The target, a DUF1569 domain-containing protein from Acidobacteriaceae: MRNLFEAAAVEEVKRRIARLRPDSERLWGEMSPAQALAHLSAQFEMIAGRTFPPRSMPGRLFGRLAKSILMSEKPIRRNMPTDKELIVNDDRDFDTERQKLQGMIDCFAENGPAGCTKHPHSFLGPLTPEEWARLMYKHVDHHLQQFGV

The starting binder, an antibody Fv: VH: EVQLQESGPSLVKPSQTLSLTCSVTGDYYSILHLSWIRKFPGNKLEYMGYINFFGVTSYHPSLKSRISITRDTSKNQYYLQLNSVTTEDTATYYCASTFRGVWGAGTTVTVSS VL: DIVLTQSPATLSVTPGDSVSLSCRASQSVSSSLHWYQQKSHESPRLLIKYASFLLSGIPSRFSGSGSGTDFTLSINSVETEDFGMYFCQQNSQTPYTFGGGTKLEIK

In silico complex, binder last:
């Protein structure tokens, strides 16, 4: 299982992000490419300890099962519910969001395990740094596949 | 490509505050994970701390009472302040985006009366 | 604090020799171990990140291996430009720490 503490995985996802375009065709879901980039950036903010979402009731009930699936080789299911509160960006905002996400991925890897939040994931509960790195690889990969990259 | 350059005084008196600036130029995102590292006489390196992309800082525990790392993203500048310096703070100071492999040229600071 | 112990402290070689530099961590850093070169009057230069990933632009004669506590930087056929200091660094736990360095010098 690849994770974002692996330099090869970081370079892979950065290459794929570089191929994303503001008009990339969406294979599923309802987010635009810019919205997906901003959504991923918000998740990196959480991992860096900038946000502290409370534990959700579905997470308290199903989080251990979901965590077990996350640690498997199985991909994240398509069309999972997602937060749509992110601001929609124009073409200039797309380029900014792409560059921003690439910088956040570099920051995650440079911080290493020591830089991961100690706050539990709102749905999955407590995660180790390695589990955070795996989660973030799977989430980035999921949204890149969503746009055929 | 990203370029980093340190600037500030080369001589600081004991008990004063050492203030350094790291200026960022080139083809880059405006916000970096930016580290300050120093090299003592005798080739020993110390990771002093960082300010990450999100503005979260981490400092070496031995420096925590005296160090401040800040930034001004509108100027693409990062700052190091080290209070109450002694001769033991004499070193070459670097700013770096270490995962990208980008380091400033370094600036040598002597702490002397 | 995680202590990184580098050995040997000094390694004297002739150009063309192959060498291995050791970095041992006082506790596991998994693969969060990075290698730098610093030549006289230059800034440190990142060679390898996360134990084994060779940065673009670094000659292929450099390689890294190891996980956990024992790590090795290998130079296959040392060239005259390779002499200088070599440091390992970990980002598994704060504070991040450097090893004491290995000086690679001409015999």
């Amino acid at each position: 299982m690849r994770n974002l503490f692996e330099a090869a995985a970081v370079e892979e996802v950065k290459r794929r992000i570089a191929r994303l375009r503001p008009d990339s065709e969406r294979l599923w879901g309802e987010m635009s490419p810019a919205q997906a980039l901003a959504h991923l950036s918000a998740q990196f903010e959480m991992i860096a300890g900038r946000t502290f979402p409370p534990r959700s009731m579905p997470g308290r009930l199903f989080g251990r099962l979901a965590k077990s699936i996350l640690m498997s080789e199985k991909p994240i299911r398509r069309n999972m519910p997602t937060d749509k509160e992110l601001i929609v960006n124009d073409d200039r905002d797309f380029d900014t969001e792409r560059q921003k996400l690439q910088g956040m991925i570099d920051c995650f890897a440079e911080n290493g395990p020591a830089g991961c939040t100690k706050h539990p994931h709102s749905f999955l509960g407590p995660l180790t740094p390695e589990e955070w790195a795996r989660l973030m690889y799977k989430h980035v990969d999921h949204h890149l596949q969503q746009f055929g990259v | 490509e990203v370029q980093l350059q340190e600037s500030g005084p080369s001589l600081v008196k004991p008990s004063q505050t050492l203030s350094l600036t790291c200026s960022v130029t080139g083809d880059y995102y405006s916000i970096l994970h930016l580290s300050w590292i120093r090299k003592f006489p005798g080739n020993k390196l110390e990771y002093m701390g960082y300010i990450n992309f999100f503005g979260v800082t981490s400092y070496h525990p031995s420096l925590k009472s005296r160090i401040s790392i800040t930034r001004d993203t509108s100027k693409n500048q990062y700052y190091l302040q080290l209070n109450s310096v002694t001769t033991e703070d004499t070193a070459t100071y670097y700013c770096a985006s270490t995962f990208r492999g980008v380091w400033g040229a370094g600036t040598t600071v002597t702490v002397s009366s | 604090d995680i202590v990184l112990t580098q050995s040997p402290a000094t390694l004297s070689v002739t150009p063309g020799d192959s060498v291995s530099l050791s970095c041992r961590a006082s506790q596991s850093v998994s693969s969060s171990l990075h290698w730098y070169q610093q030549k006289s009057h230059e800034s440190p230069r990142l060679l390898i990140k996360y134990a084994s990933f060779l940065l673009s632009g670094i000659p292929s004669r450099f390689s890294g291996s190891g996980s956990g506590t024992d790590f090795t930087l290998s130079i296959n056929s040392v060239e005259t430009e390779d002499f200088g200091m070599y440091f390992c660094q970990q980002n598994s736990q704060t504070p991040y720490t450097f090893g004491g360095g290995t000086k690679l010098e001409i015999k």

The site was largely helical. The heavy chain covered target residues from Gln99 to Asn111 and a neighboring patch from Glu45 to Arg50, while the light chain met Ala109 to Ala114 and a stretch from Phe5 to Glu11. Binder residues carry H: (heavy) or L: (light), target residues have no prefix, and numbering is sequential along each chain. All structures and effects here are computed predictions, plausible but untested by experiment.

Trial 1 combined H:Arg100Leu + L:Tyr96Trp. The arginine had formed a salt bridge with Asp106, while the tyrosine lay against Asn111 and Ala114 and hydrogen-bonded to the Asn111 backbone. The variant was predicted to bind far more weakly and could not be placed reliably. Losing either polar contact, or accommodating the larger ring, may have been responsible.

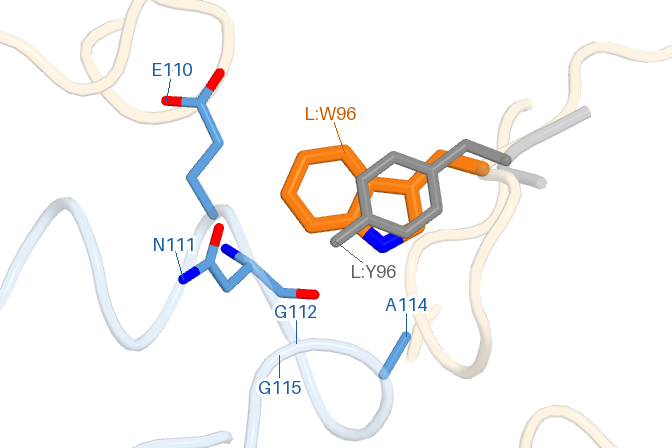
L:Tyr96Trp is overlaid on the earlier pose, with the old side chain gray, the new one orange, and target residues including Asn111 and Ala114 blue. Dashes in these pictures mark polar contacts in a single prediction; the text goes by what most predictions agree on, which may be fewer bonds.

Trial 2, H:Phe54Gly, removed a CDR-H2 ring that had touched Glu45, Ala48, Arg50 and Met104. The predicted effect was positive, making this the running best. Glycine made little contact, but H:Phe53 gained Phe44 and Glu45, and H:Asn52 bonded to the Ala48 backbone. Although a few other contacts disappeared, the more flexible loop may have settled better.

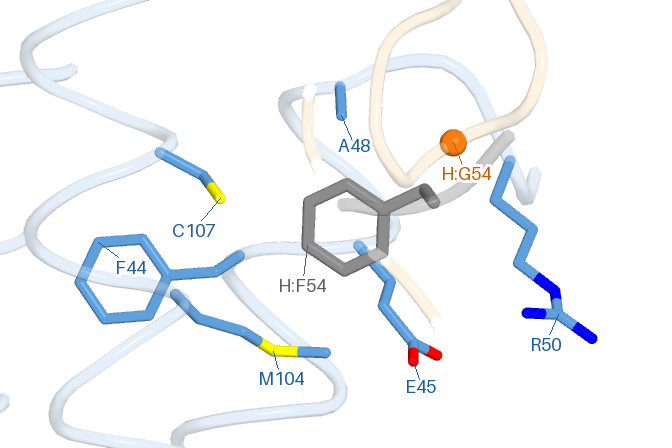
H:Phe54Gly is shown with Glu45, Ala48, Arg50 and Met104.

Trial 3, H:Ser35Gly, changed a CDR-H1 serine that only grazed Glu110. It was predicted to diminish binding sharply, leaving no dependable pose. So faint a contact did not explain the loss; perhaps the serine supported the surrounding loops.

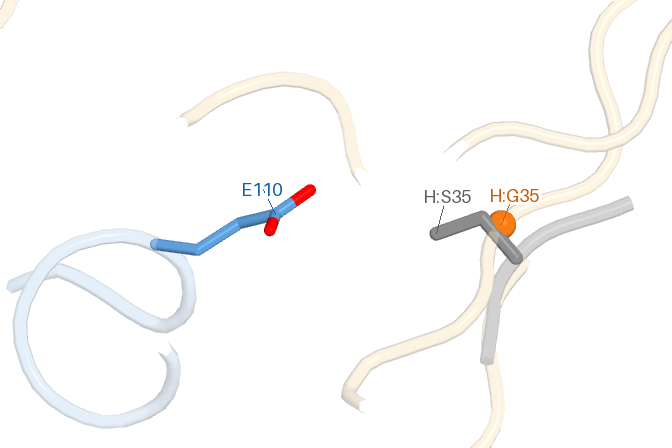
H:Ser35Gly is shown with Glu110.

Trial 4 paired H:Phe99Asp + L:Tyr50Asn. The phenylalanine had rested on Ala109 and Glu110, and the tyrosine on Phe5 and Ala109. The predicted effect was strongly negative, and the binding geometry became uncertain. Removing two aromatic surfaces and putting a negative charge near Glu110 were both plausible causes.

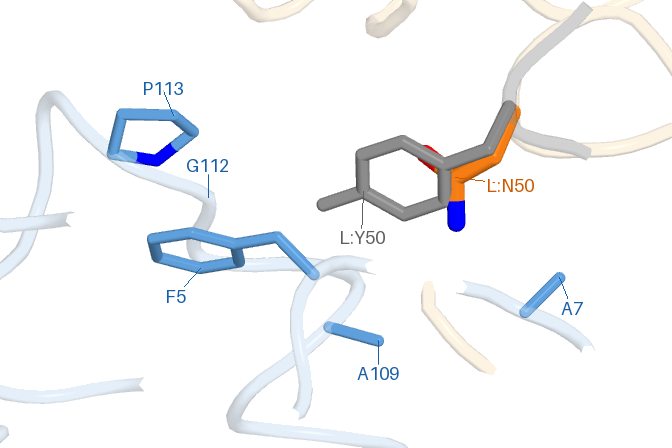
L:Tyr50Asn is overlaid on the earlier pose near Phe5 and Ala109.

Trial 5, H:Leu32Phe, enlarged a CDR-H1 residue that scarcely reached Cys107. This design was predicted to bind more tightly and became the running best. The ring lay across Gln99, Lys100, Gly103 and Met104, probably exploiting the space that glycine leaves on a helix surface. Next door, H:His33 gained hydrogen bonds to Glu110 and Asn111.

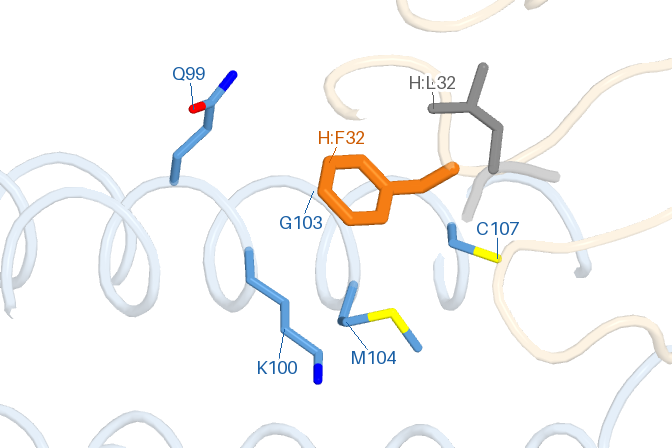
H:Leu32Phe is shown with Gln99, Lys100, Gly103 and Met104.

Trial 6, L:Tyr50Phe, altered the CDR-L2 tyrosine that touched Phe5 and hydrogen-bonded to the Ala109 backbone. Predicted binding fell steeply, and no convincing complex emerged. Since only the hydroxyl was removed, its hydrogen bond was probably important.

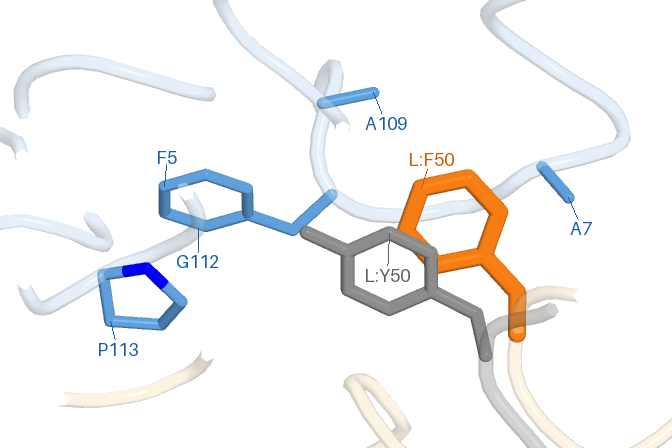
L:Tyr50Phe is overlaid on the earlier pose beside Phe5 and Ala109.

Trial 7 joined H:Ser30Thr + L:Tyr96Ser. The serine had brushed Gln99, and the CDR-L3 tyrosine had engaged Asn111 and Ala114. The pair was predicted to diminish binding greatly, with no trustworthy placement. Serine was probably too short to replace tyrosine, although the threonine may have contributed.

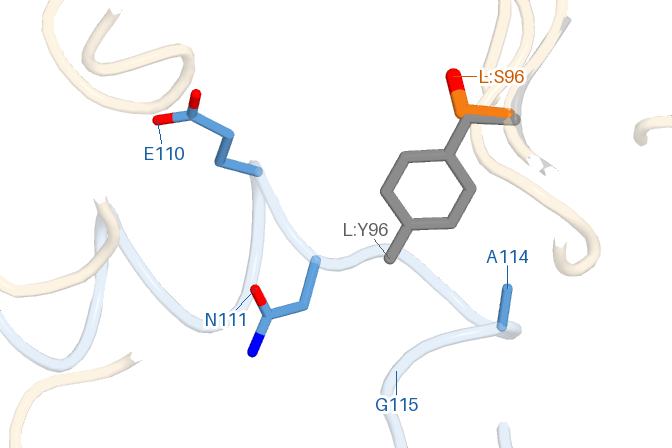
L:Tyr96Ser is overlaid on the earlier pose near Asn111 and Ala114.

Trial 8, L:Phe53Pro + L:Tyr96Ala, replaced one ring lying on Ala7 and Glu11 and another on Asn111 and Ala114. The predicted effect was strongly negative, and new contacts could not be assigned. Lost packing at either site, or a CDR-L2 backbone distorted by proline, could explain it.

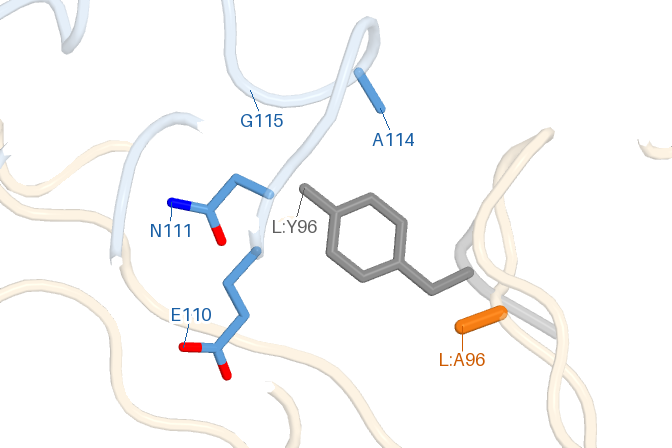
L:Tyr96Ala is shown with Asn111 and Ala114.

Trial 9, H:Asp27Asn, neutralized a CDR-H1 residue hydrogen-bonded to Gln99. The variant was predicted to bind more weakly. Asparagine kept no consistent target contact, suggesting that the charged carboxylate was the better acceptor for the glutamine's amide.

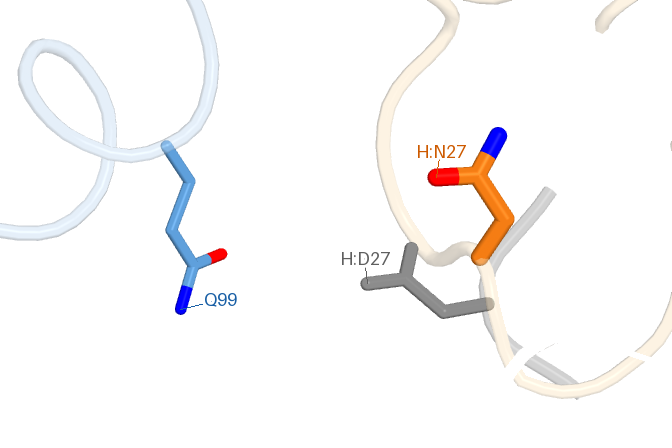
H:Asp27Asn is shown with Gln99.

Trial 10, H:Thr98Glu, changed a CDR-H3 residue that bonded to Glu110 through both backbone and side chain. It was predicted to bind much more weakly, without a credible pose. The longer, acidic side chain probably repelled Glu110 or crowded it.

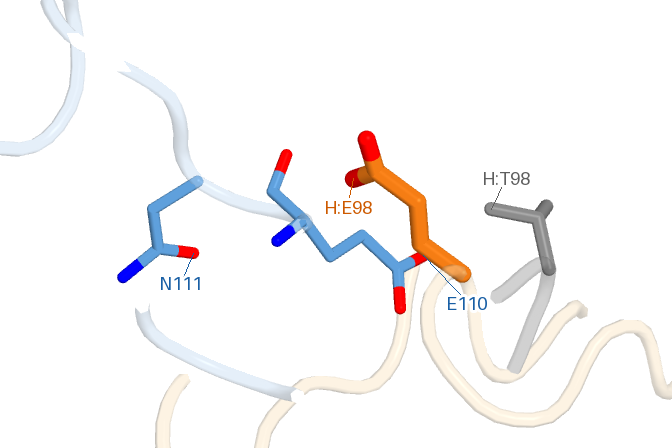
H:Thr98Glu is overlaid on the earlier pose near Glu110 and Asn111.

Trial 11 introduced H:Asn52Arg + L:Phe53Glu. The asparagine had lightly touched Ala48 and Cys107, while the phenylalanine covered Ala7 and Glu11. Predicted binding dropped sharply, and the complex was poorly defined. Arginine may have been too bulky, or the new glutamate may have repelled Glu11.

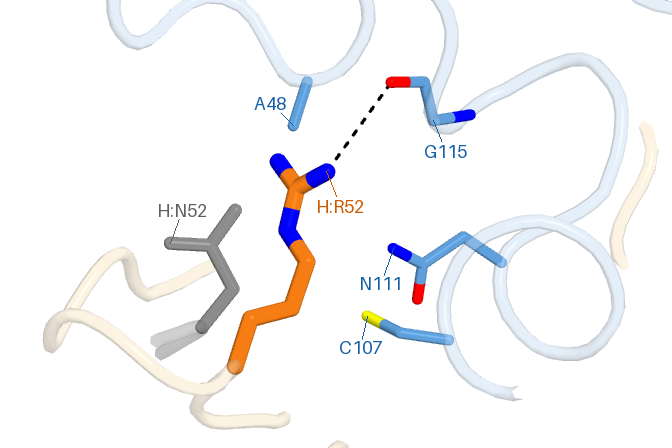
H:Asn52Arg is shown with Ala48, Cys107 and Asn111.

Trial 12 was H:Gly54Pro + L:Lys49Ile. The glycine had just reached Arg50, and the framework lysine had touched Ala7 and formed a salt bridge with Glu11. The predicted effect was strongly negative, with no reliable arrangement. Isoleucine could not keep the charge pairing, and proline may have strained CDR-H2, but their effects were not separated.

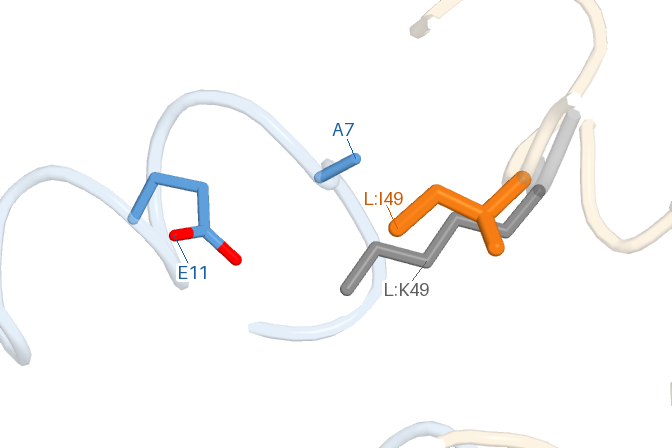
L:Lys49Ile is overlaid on the earlier pose near Ala7 and Glu11.

Trial 13, H:Thr98Ile + H:Phe99Trp, changed two CDR-H3 neighbors that hydrogen-bonded to Glu110, the second also resting on Ala109. The pair was predicted to boost binding and was carried forward. Tryptophan covered Ala109 and Glu110, isoleucine only skimmed Glu110, and their hydrogen bonds to it were gone. Added nonpolar surface may have compensated, though neither substitution could be credited alone.

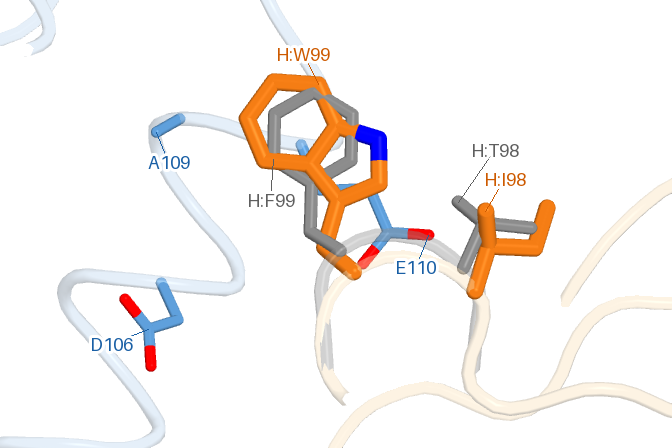
H:Thr98Ile + H:Phe99Trp is shown with Asp106, Ala109 and Glu110.

Trial 14 made L:Thr94Phe + L:Tyr96Leu in CDR-L3, where the threonine had grazed Ala114 and the tyrosine had held Asn111 and Ala114. The design was predicted to bind far more weakly. Phenylalanine settled against Ala114, but leucine lost the bond to the Asn111 backbone and most of the packing. The added ring apparently could not make up for the tyrosine.

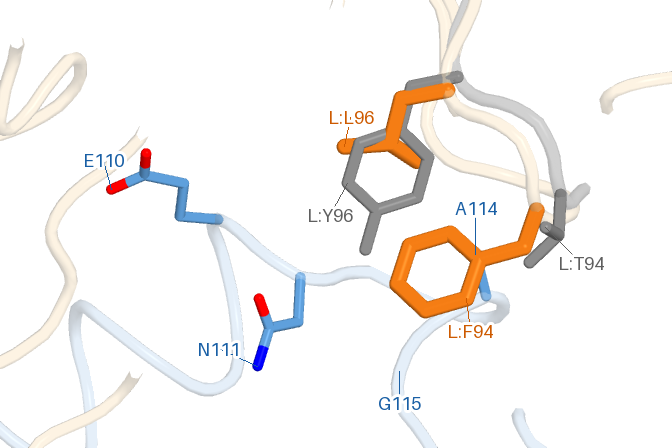
L:Thr94Phe + L:Tyr96Leu is shown with Asn111 and Ala114.

Trial 15 combined H:Asn52Val + L:Ser31Asn. The asparagine had marginal contact with Ala48, and the CDR-L1 serine had no steady partner. The predicted effect was positive, giving a new running best. Valine touched Ala48 and Asn111 only lightly, while L:Asn31 hydrogen-bonded to the Phe5 backbone. That bond may have helped, but neither change was tested alone.

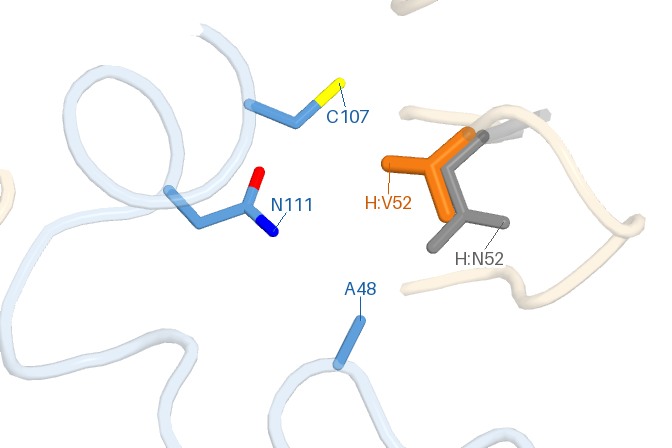
H:Asn52Val is shown with Ala48, Cys107 and Asn111.

Trial 16, L:Gln93Tyr, changed a CDR-L3 residue at the fringe of Ala114. Predicted binding was essentially unchanged, so the running best stood. Tyrosine made equally little contact, suggesting that this side chain contributed little to the interface.

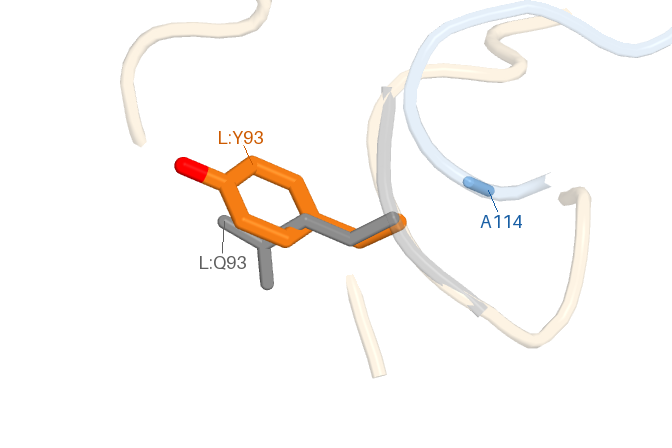
L:Gln93Tyr is shown with Ala114.

Trial 17, H:Gly54Val, added a side chain where glycine had brushed Glu45 and Arg50. It was predicted to diminish binding greatly, and the pose became uncertain. Size alone seemed an unlikely cause, since phenylalanine had fitted here in the starting design. Valine's branching next to the backbone may instead have disfavored the loop's shape.

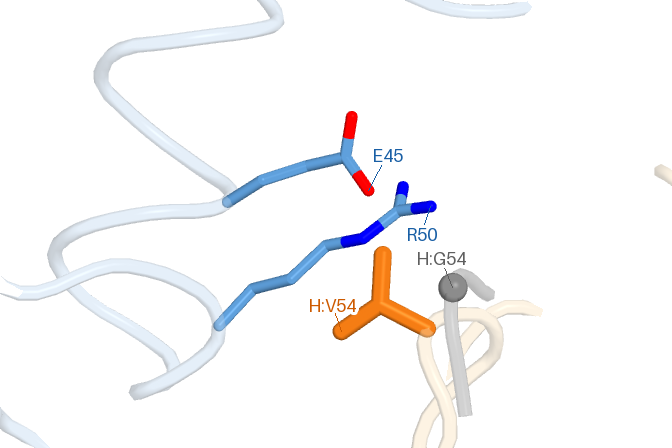
H:Gly54Val is overlaid on the earlier pose near Glu45 and Arg50.

The best design overall carried H:Leu32Phe + H:Asn52Val + H:Phe54Gly + H:Thr98Ile + H:Phe99Trp + L:Ser31Asn and was predicted to bind far more tightly than the start.

Its sequence: VH: EVQLQESGPSLVKPSQTLSLTCSVTGDYYSIFHLSWIRKFPGNKLEYMGYIVFGGVTSYHPSLKSRISITRDTSKNQYYLQLNSVTTEDTATYYCASIWRGVWGAGTTVTVSS VL: DIVLTQSPATLSVTPGDSVSLSCRASQSVSNSLHWYQQKSHESPRLLIKYASFLLSGIPSRFSGSGSGTDFTLSINSVETEDFGMYFCQQNSQTPYTFGGGTKLEIK

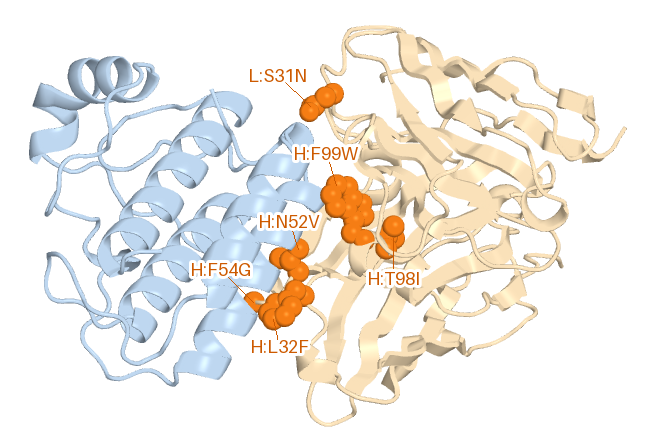
The final complex is shown with the target pale blue, the binder pale orange, and side chains that differ from the start as orange spheres.

For this target, the predictions favored aromatic packing combined with hydrogen bonds to the target's backbone. Single substitutions supported phenylalanine at H:32 over Gly103, tyrosine with its hydroxyl at L:50, glycine at H:54, aspartate at H:27 and serine at H:35. Paired substitutions, which were less decisive, supported tyrosine at L:96 for Asn111, lysine at L:49 and phenylalanine at L:53 for Glu11, isoleucine and tryptophan at H:98 and H:99, and valine at H:52 together with asparagine at L:31. H:His33, H:Phe53, L:Asn91 and L:Ser92 also carried contacts but were never varied. The predictions argued against placing acidic residues beside Glu110 or Glu11, stripping the light chain's contact rings, and putting valine, or possibly proline, at H:54.